Designing a minibinder for a STAS domain protein

An isoleucine stands out on a strand of our target, a STAS domain-containing protein from Synechococcales. The starting binder, 94 residues long, surrounds its side chain, pairs with both edges of the strand and rests against the neighboring helices. All structures and binding effects here come from computation, so experiments might disagree.

Target: MPDEAVMDRTESTIDLTLNAAGLRLLLGAVSHQLDRWSGGDPVEQNNLQDMKTLLTAALLECNFQDN

Starting binder: SPEAAKRAAVRPMGLILEVARAVLESGSGVTEADLGEALTVRRRTPDARPARTLLEALEQADRILAAPDVPEVTTEIAVEDRTFRIRFRMRRRQ

Computed backbone of the complex, before any changes:
Amino acid sequence: MPDEAVMDRTESTIDLTLNAAGLRLLLGAVSHQLDRWSGGDPVEQNNLQDMKTLLTAALLECNFQDN
Amino acid sequence: SPEAAKRAAVRPMGLILEVARAVLESGSGVTEADLGEALTVRRRTPDARPARTLLEALEQADRILAAPDVPEVTTEIAVEDRTFRIRFRMRRRQ
């Protein structure tokens, strides 16, 4: 067996990568949609709130790294 | 349960897909190209097929992660070099 087992064939990955501009763009969009929420699907509202929390935490961490 | 753990692990993918769709449908002027410069999808898995748009890549990624032949997903979130990364590590059925 070739030594490529060292490369770990179980290393199937999917990466999502956002730069700071992307984080701000998506957070702005999510925040805007939540600010204008008018009583649609509560599951969708919850999903947007979870995403807002995630994007906010990511931006705070990015800002911390800048200092 | 293993099924609940997988659902929790893959949830950020579904959320990002939903937000990306909403941004592109919002009339805000943000295009696929704009979003593609800000959000990158990398699929290092045998199931990956070429995708022509960011949404197509996200939809494929969501589908791959949900597939029954991927019983376990571990999700790692990091901010490094001012870049936010969510990495989904998949363990395939043996």

That isoleucine is target I14. Each candidate makes replacements in the baseline, the best binder so far, and is compared with it.

1. What does F to L at position 84 do? Prediction: the candidate ranks better and becomes the baseline. This strand residue keeps its backbone hydrogen bond to target L18 and its packing against L18, L23 and A58, while losing L54. Leucine may fit this hydrophobic patch more easily than a rigid ring.

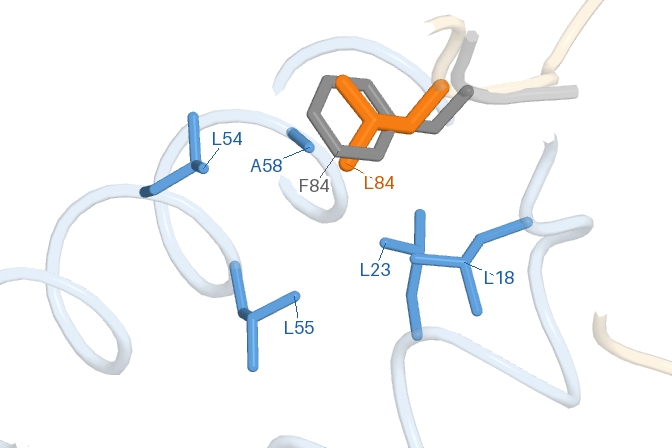
F to L at position 84, with the old side chain gray, the new one orange, and target L18, L23 and A58 blue. These views use one predicted model apiece and draw its polar contacts as dashes; the text counts only contacts that most of the models share.

2. How about T to H at position 40? Prediction: computed binding is essentially unchanged, and the baseline stays. Both residues bond to target T17 through the backbone, which may explain the tolerance.

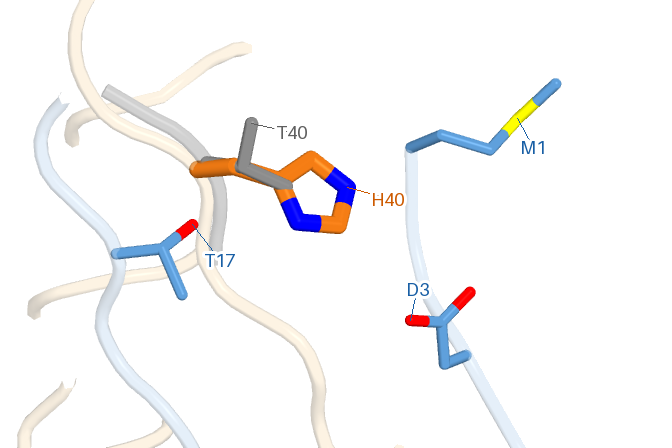
T to H at position 40, with target T17.

3. What follows from I to L at position 64, R to N at 82 and F to G at 88? Prediction: the modelled interaction gets stronger, and all three carry forward. Binder L64 still touches target I14. Loop residue N82 trades a salt bridge for a hydrogen bond to target D66 and pairs with the backbone of target A20. Binder G88 keeps its strand pairing but loses packing against target I14 and L16. No single replacement can take the credit.

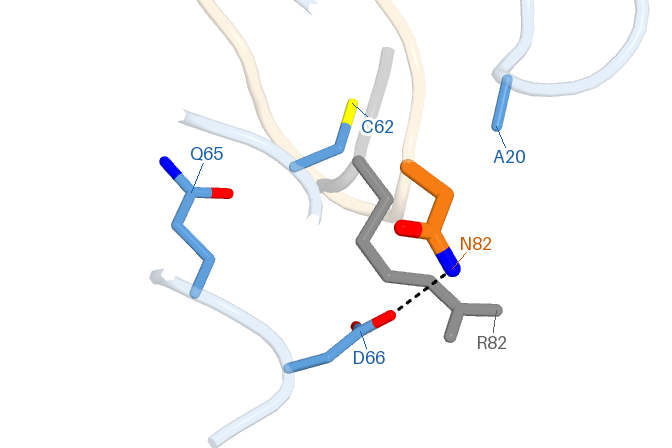
R to N at position 82, with target A20, Q65 and D66.

4. What about R to L at position 42, L to Q at 84, R to F at 91 and R to K at 92? Prediction: the candidate ranks far worse. No reliable complex emerges. Polar glutamine may suit the patch at target L23 and A58 poorly, and phenylalanine cannot keep position 91's salt bridge to target E11.

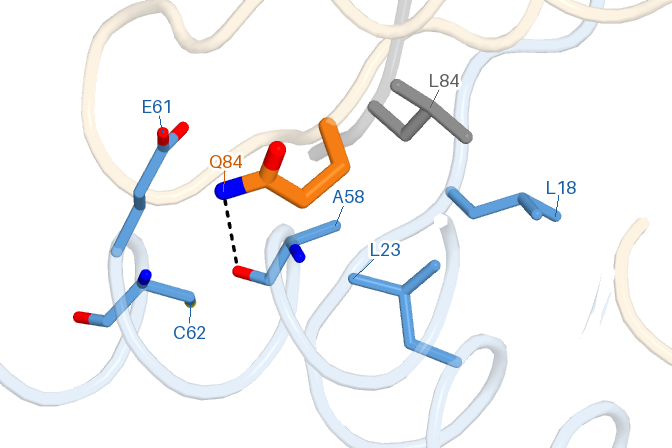
L to Q at position 84, with target L18, L23 and A58.

5. How do A to Q at position 20, V to A at 23 and L to Q at 64 fare? Prediction: expected affinity is much lower. Shortening helix residue 23 removes packing against target L25 and L26, while binder Q64 only grazes target I14. Lost hydrophobic contact is a plausible cause.

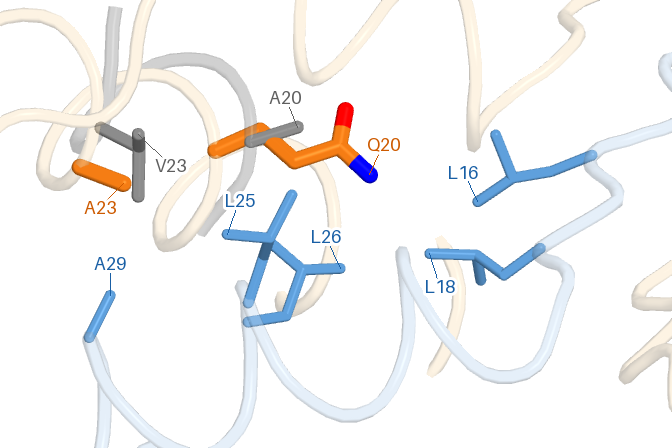
V to A at position 23 and A to Q at 20, with target L25, L26 and A29.

6. What happens with L to V at position 15, A to L at 61, R to K at 85 and G to L at 88? Prediction: computed binding is reduced. The shorter V15 still reaches target M51 but misses N47 and D50. Binder L88 gains contact with target I14 as positions 61, 64 and 65 lose their packing there, suggesting crowding.

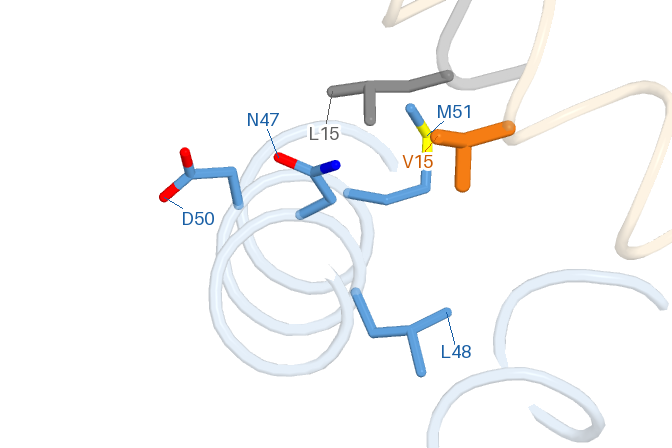
L to V at position 15, with target N47, D50 and M51.

7. And L to V at position 35, T to F at 40 and R to Y at 44? Prediction: the modelled interaction gets much weaker. Binder Y44 adds packing against target T13, but F40 cannot make threonine's side-chain hydrogen bond to target T17. Binder A38 also loses its backbone bond to target N19, so the pairing may be fraying.

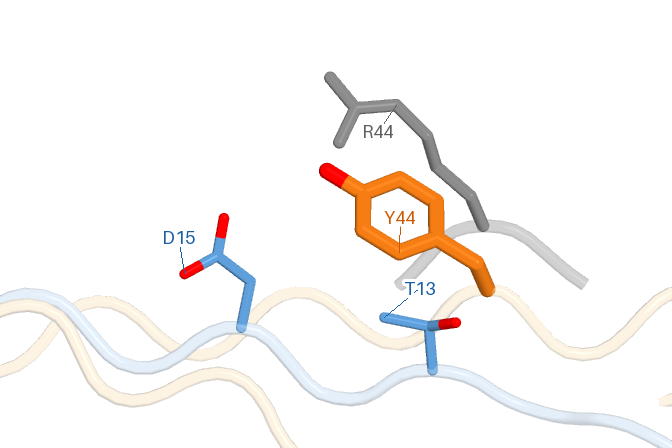
R to Y at position 44, with target T13 and D15.

8. What comes of A to I at position 38, T to Q at 40, V to P at 79 and M to F at 90? Prediction: this combination ranks far worse. Although binder I38 gains packing, position 79 leaves target A58, E61 and C62, and position 40 loses its side-chain bond to target T17. Proline, lacking a backbone NH, may distort its strand.

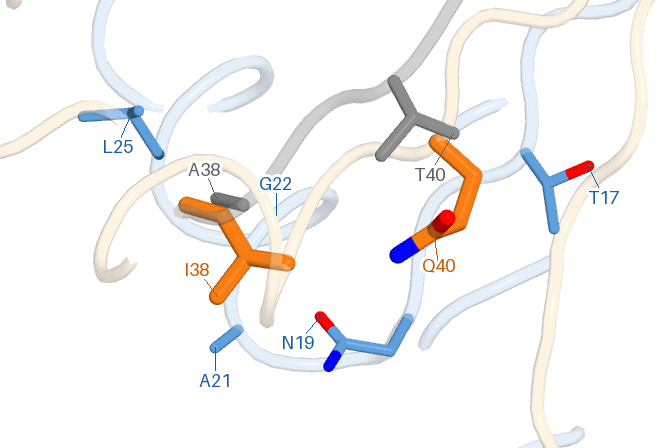
A to I at position 38 and T to Q at 40, with target T17, N19 and A21.

9. How about L to H at position 15, V to K at 41, I to L at 86 and R to N at 87? Prediction: computed binding is sharply reduced. The binder cannot be placed with confidence. Possible costs include losing position 87's salt bridge to target D15 and putting a charged lysine near target I14.

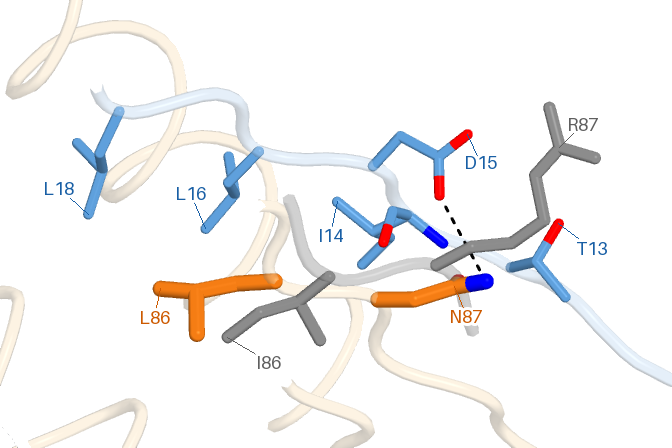
I to L at position 86 and R to N at 87, with target D15 and L16.

10. What do M to L at position 13, N to Y at 82, I to N at 86 and R to N at 89 bring? Prediction: much lower expected affinity, with no dependable binding geometry. In the baseline, I86 pairs with target L16. Asparagine is polar and less suited to strands, so it might unsettle that pairing.

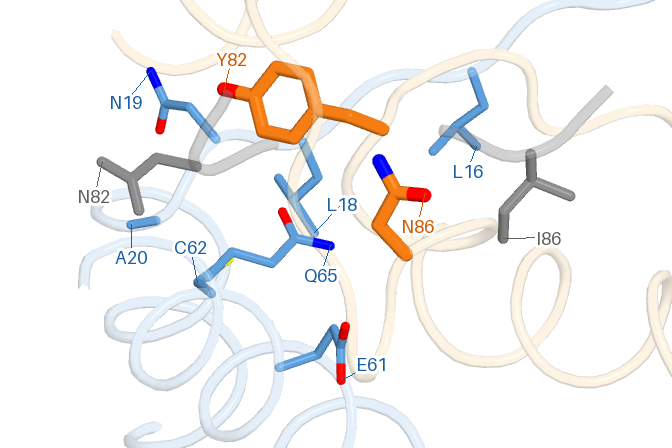
N to Y at position 82 and I to N at 86, overlaid on the baseline pose, with target L16, A20 and Q65.

11. What about I to L at position 16, V to W at 19, E to Q at 37 and M to Q at 90? Prediction: the candidate ranks far worse. Helix residue 16 loses target L18, L54 and L55, while W19 exchanges target M51 for A29. Binder Q90 keeps its backbone bond but stops packing against target S12, T13 and I14. Hydrophobic fit probably suffers in both regions.

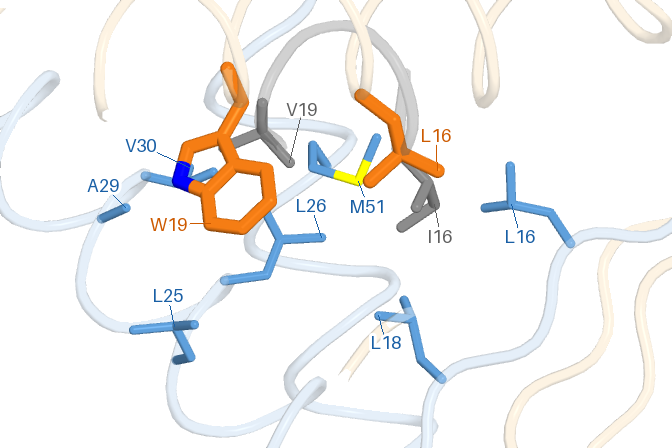
V to W at position 19 and I to L at 16, with target L16, L26, V30 and M51.

12. How do L to Y at position 15, E to W at 18, T to Y at 83 and R to V at 85 fare? Prediction: the modelled interaction is much weaker. The aromatics find new contacts, including a hydrogen bond from Y15 to target N47. However, binder I16 loses target L54 and binder V23 loses target L25, so the added bulk may displace the first helix.

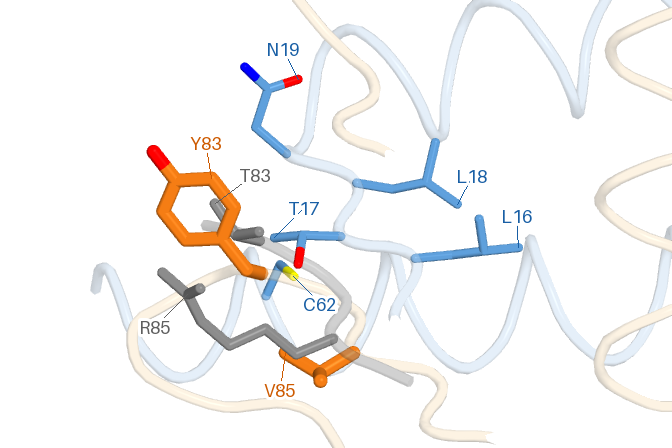
T to Y at position 83 and R to V at 85, with target T17, L18 and N19.

13. And R to K at position 11, L to M at 39 and R to V at 92? Prediction: expected affinity is lower. Lysine preserves the bonds to target N47 and D50, methionine adds target L16, and valine pairs with target T10. Binder I16 loses target L54, but the contacts offer no clear explanation.

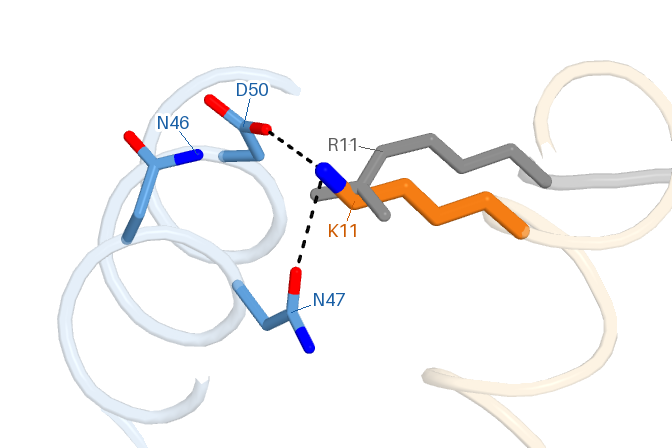
R to K at position 11, with target N47 and D50.

14. What follows from E to Q at position 18, L to R at 35, E to K at 80 and R to Y at 91? Prediction: computed binding is greatly reduced. Position 18 leaves target M51, and binder L65 leaves target I14. Binder Y91 bonds to target R9 but gives up the salt bridge to E11. Any of these losses could contribute.

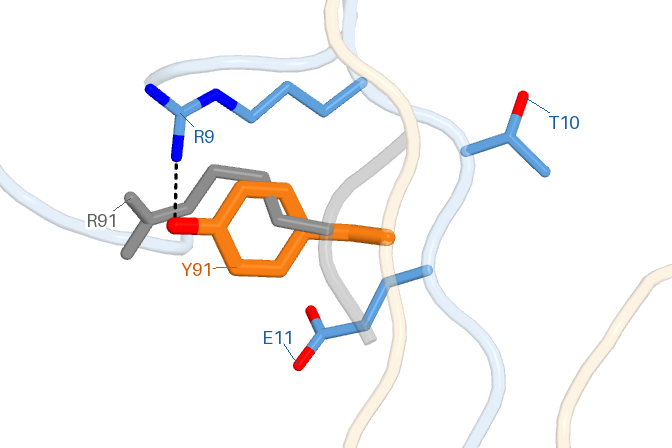
R to Y at position 91, with the old binder overlaid on the new pose, beside target R9 and E11.

15. What happens with I to V at position 16, L to I at 84 and R to Q at 85? Prediction: a far worse ranking. Binder I84 retains the packing of its predecessor, but V16 loses target L18, L54 and L55, and Q85 only brushes target T17. Valine may be too short to fill its space.

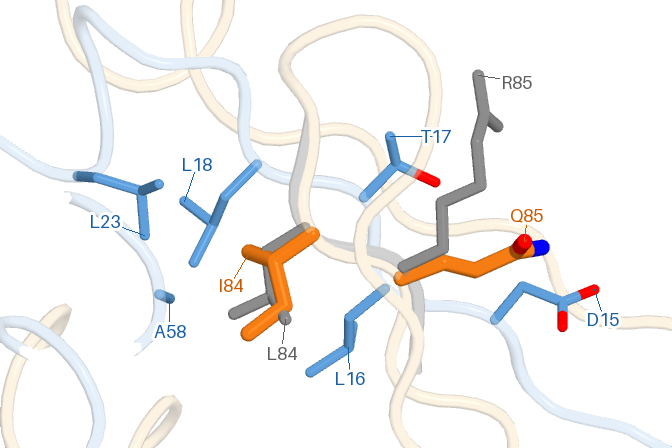
L to I at position 84 and R to Q at 85, with target T17, L18, L23 and A58.

16. How about R to L at position 42, D to N at 81 and R to L at 89? Prediction: the modelled interaction gets far weaker, leaving no trustworthy pose. Binder R42 pairs with target D15 through its backbone in the baseline, and the other two hardly meet the target, so contacts explain little. Candidate 4 shares the replacement at 42, but neither isolates it.

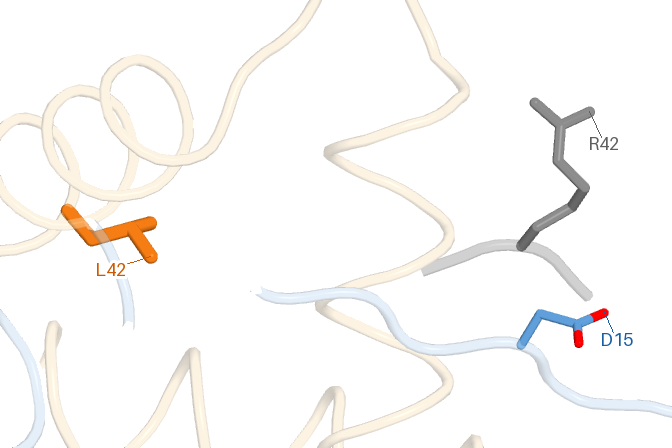
R to L at position 42, overlaid on the baseline pose, with target D15.

17. What about V to L at position 19, N to R at 82, T to R at 83 and G to F at 88? Prediction: computed binding is improved, and all four are kept. Binder L19 retains target V30 and trades L26 and M51 for A29. Binder R82 restores the salt bridge to target D66, R83 adds target L18, and F88 again covers target I14 and L16. Together these may outweigh binder R11's lost bonds to target N47 and D50.

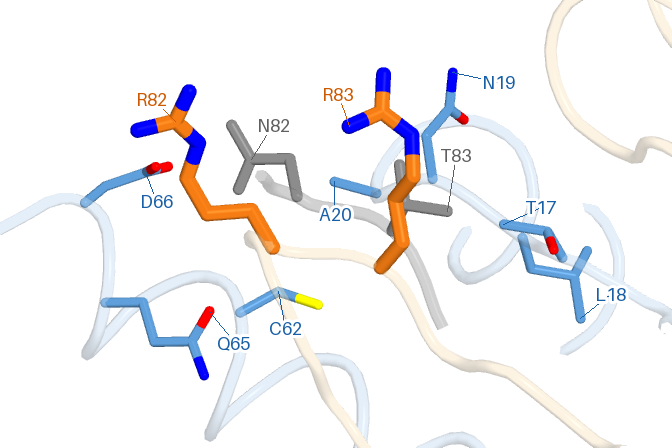
N to R at position 82 and T to R at 83, with target L18, Q65 and D66.

Candidate 17 is the best overall, ranking far better than the start with a confidently predicted interface. It differs from the start by leucines at positions 19, 64 and 84 and arginine at 83.

Final binder: SPEAAKRAAVRPMGLILELARAVLESGSGVTEADLGEALTVRRRTPDARPARTLLEALEQADRLLAAPDVPEVTTEIAVEDRRLRIRFRMRRRQ

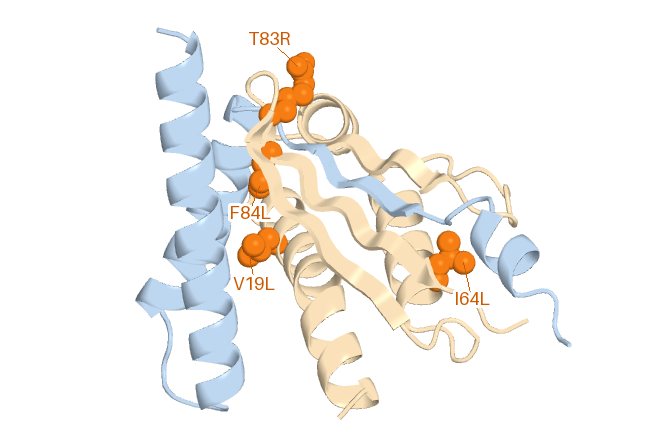
The final complex, with the target pale blue, the binder pale orange and side chains that differ from the start as orange spheres.

What does this target want? The predictions favor backbone pairing along both edges of its strand, through binder positions 38, 40, 42 and 44 on one side and 84, 86, 88 and 90 on the other. Hydrophobic side chains complete the fit. Binder A61, L64, L65, F88 and M90 enclose target I14, while binder L15, I16, L19, V23 and V79 meet the target's helices. Leucine over phenylalanine at 84 is the only gain traced to a single replacement.

Around that core, binder arginines at 44 and 87 pair with target D15, at 82 with D66, and at 89 with E11. Positions 82 and 88 allow some latitude, since asparagine and glycine there also appear in an improved candidate.

The predictions disfavor candidates that shorten positions 15, 16 or 23, put polar residues at 64, 84, 86 or 90, load the first helix with large aromatics, or place leucine at 42 or proline at 79. These warnings all come from combined replacements, so each is tentative on its own.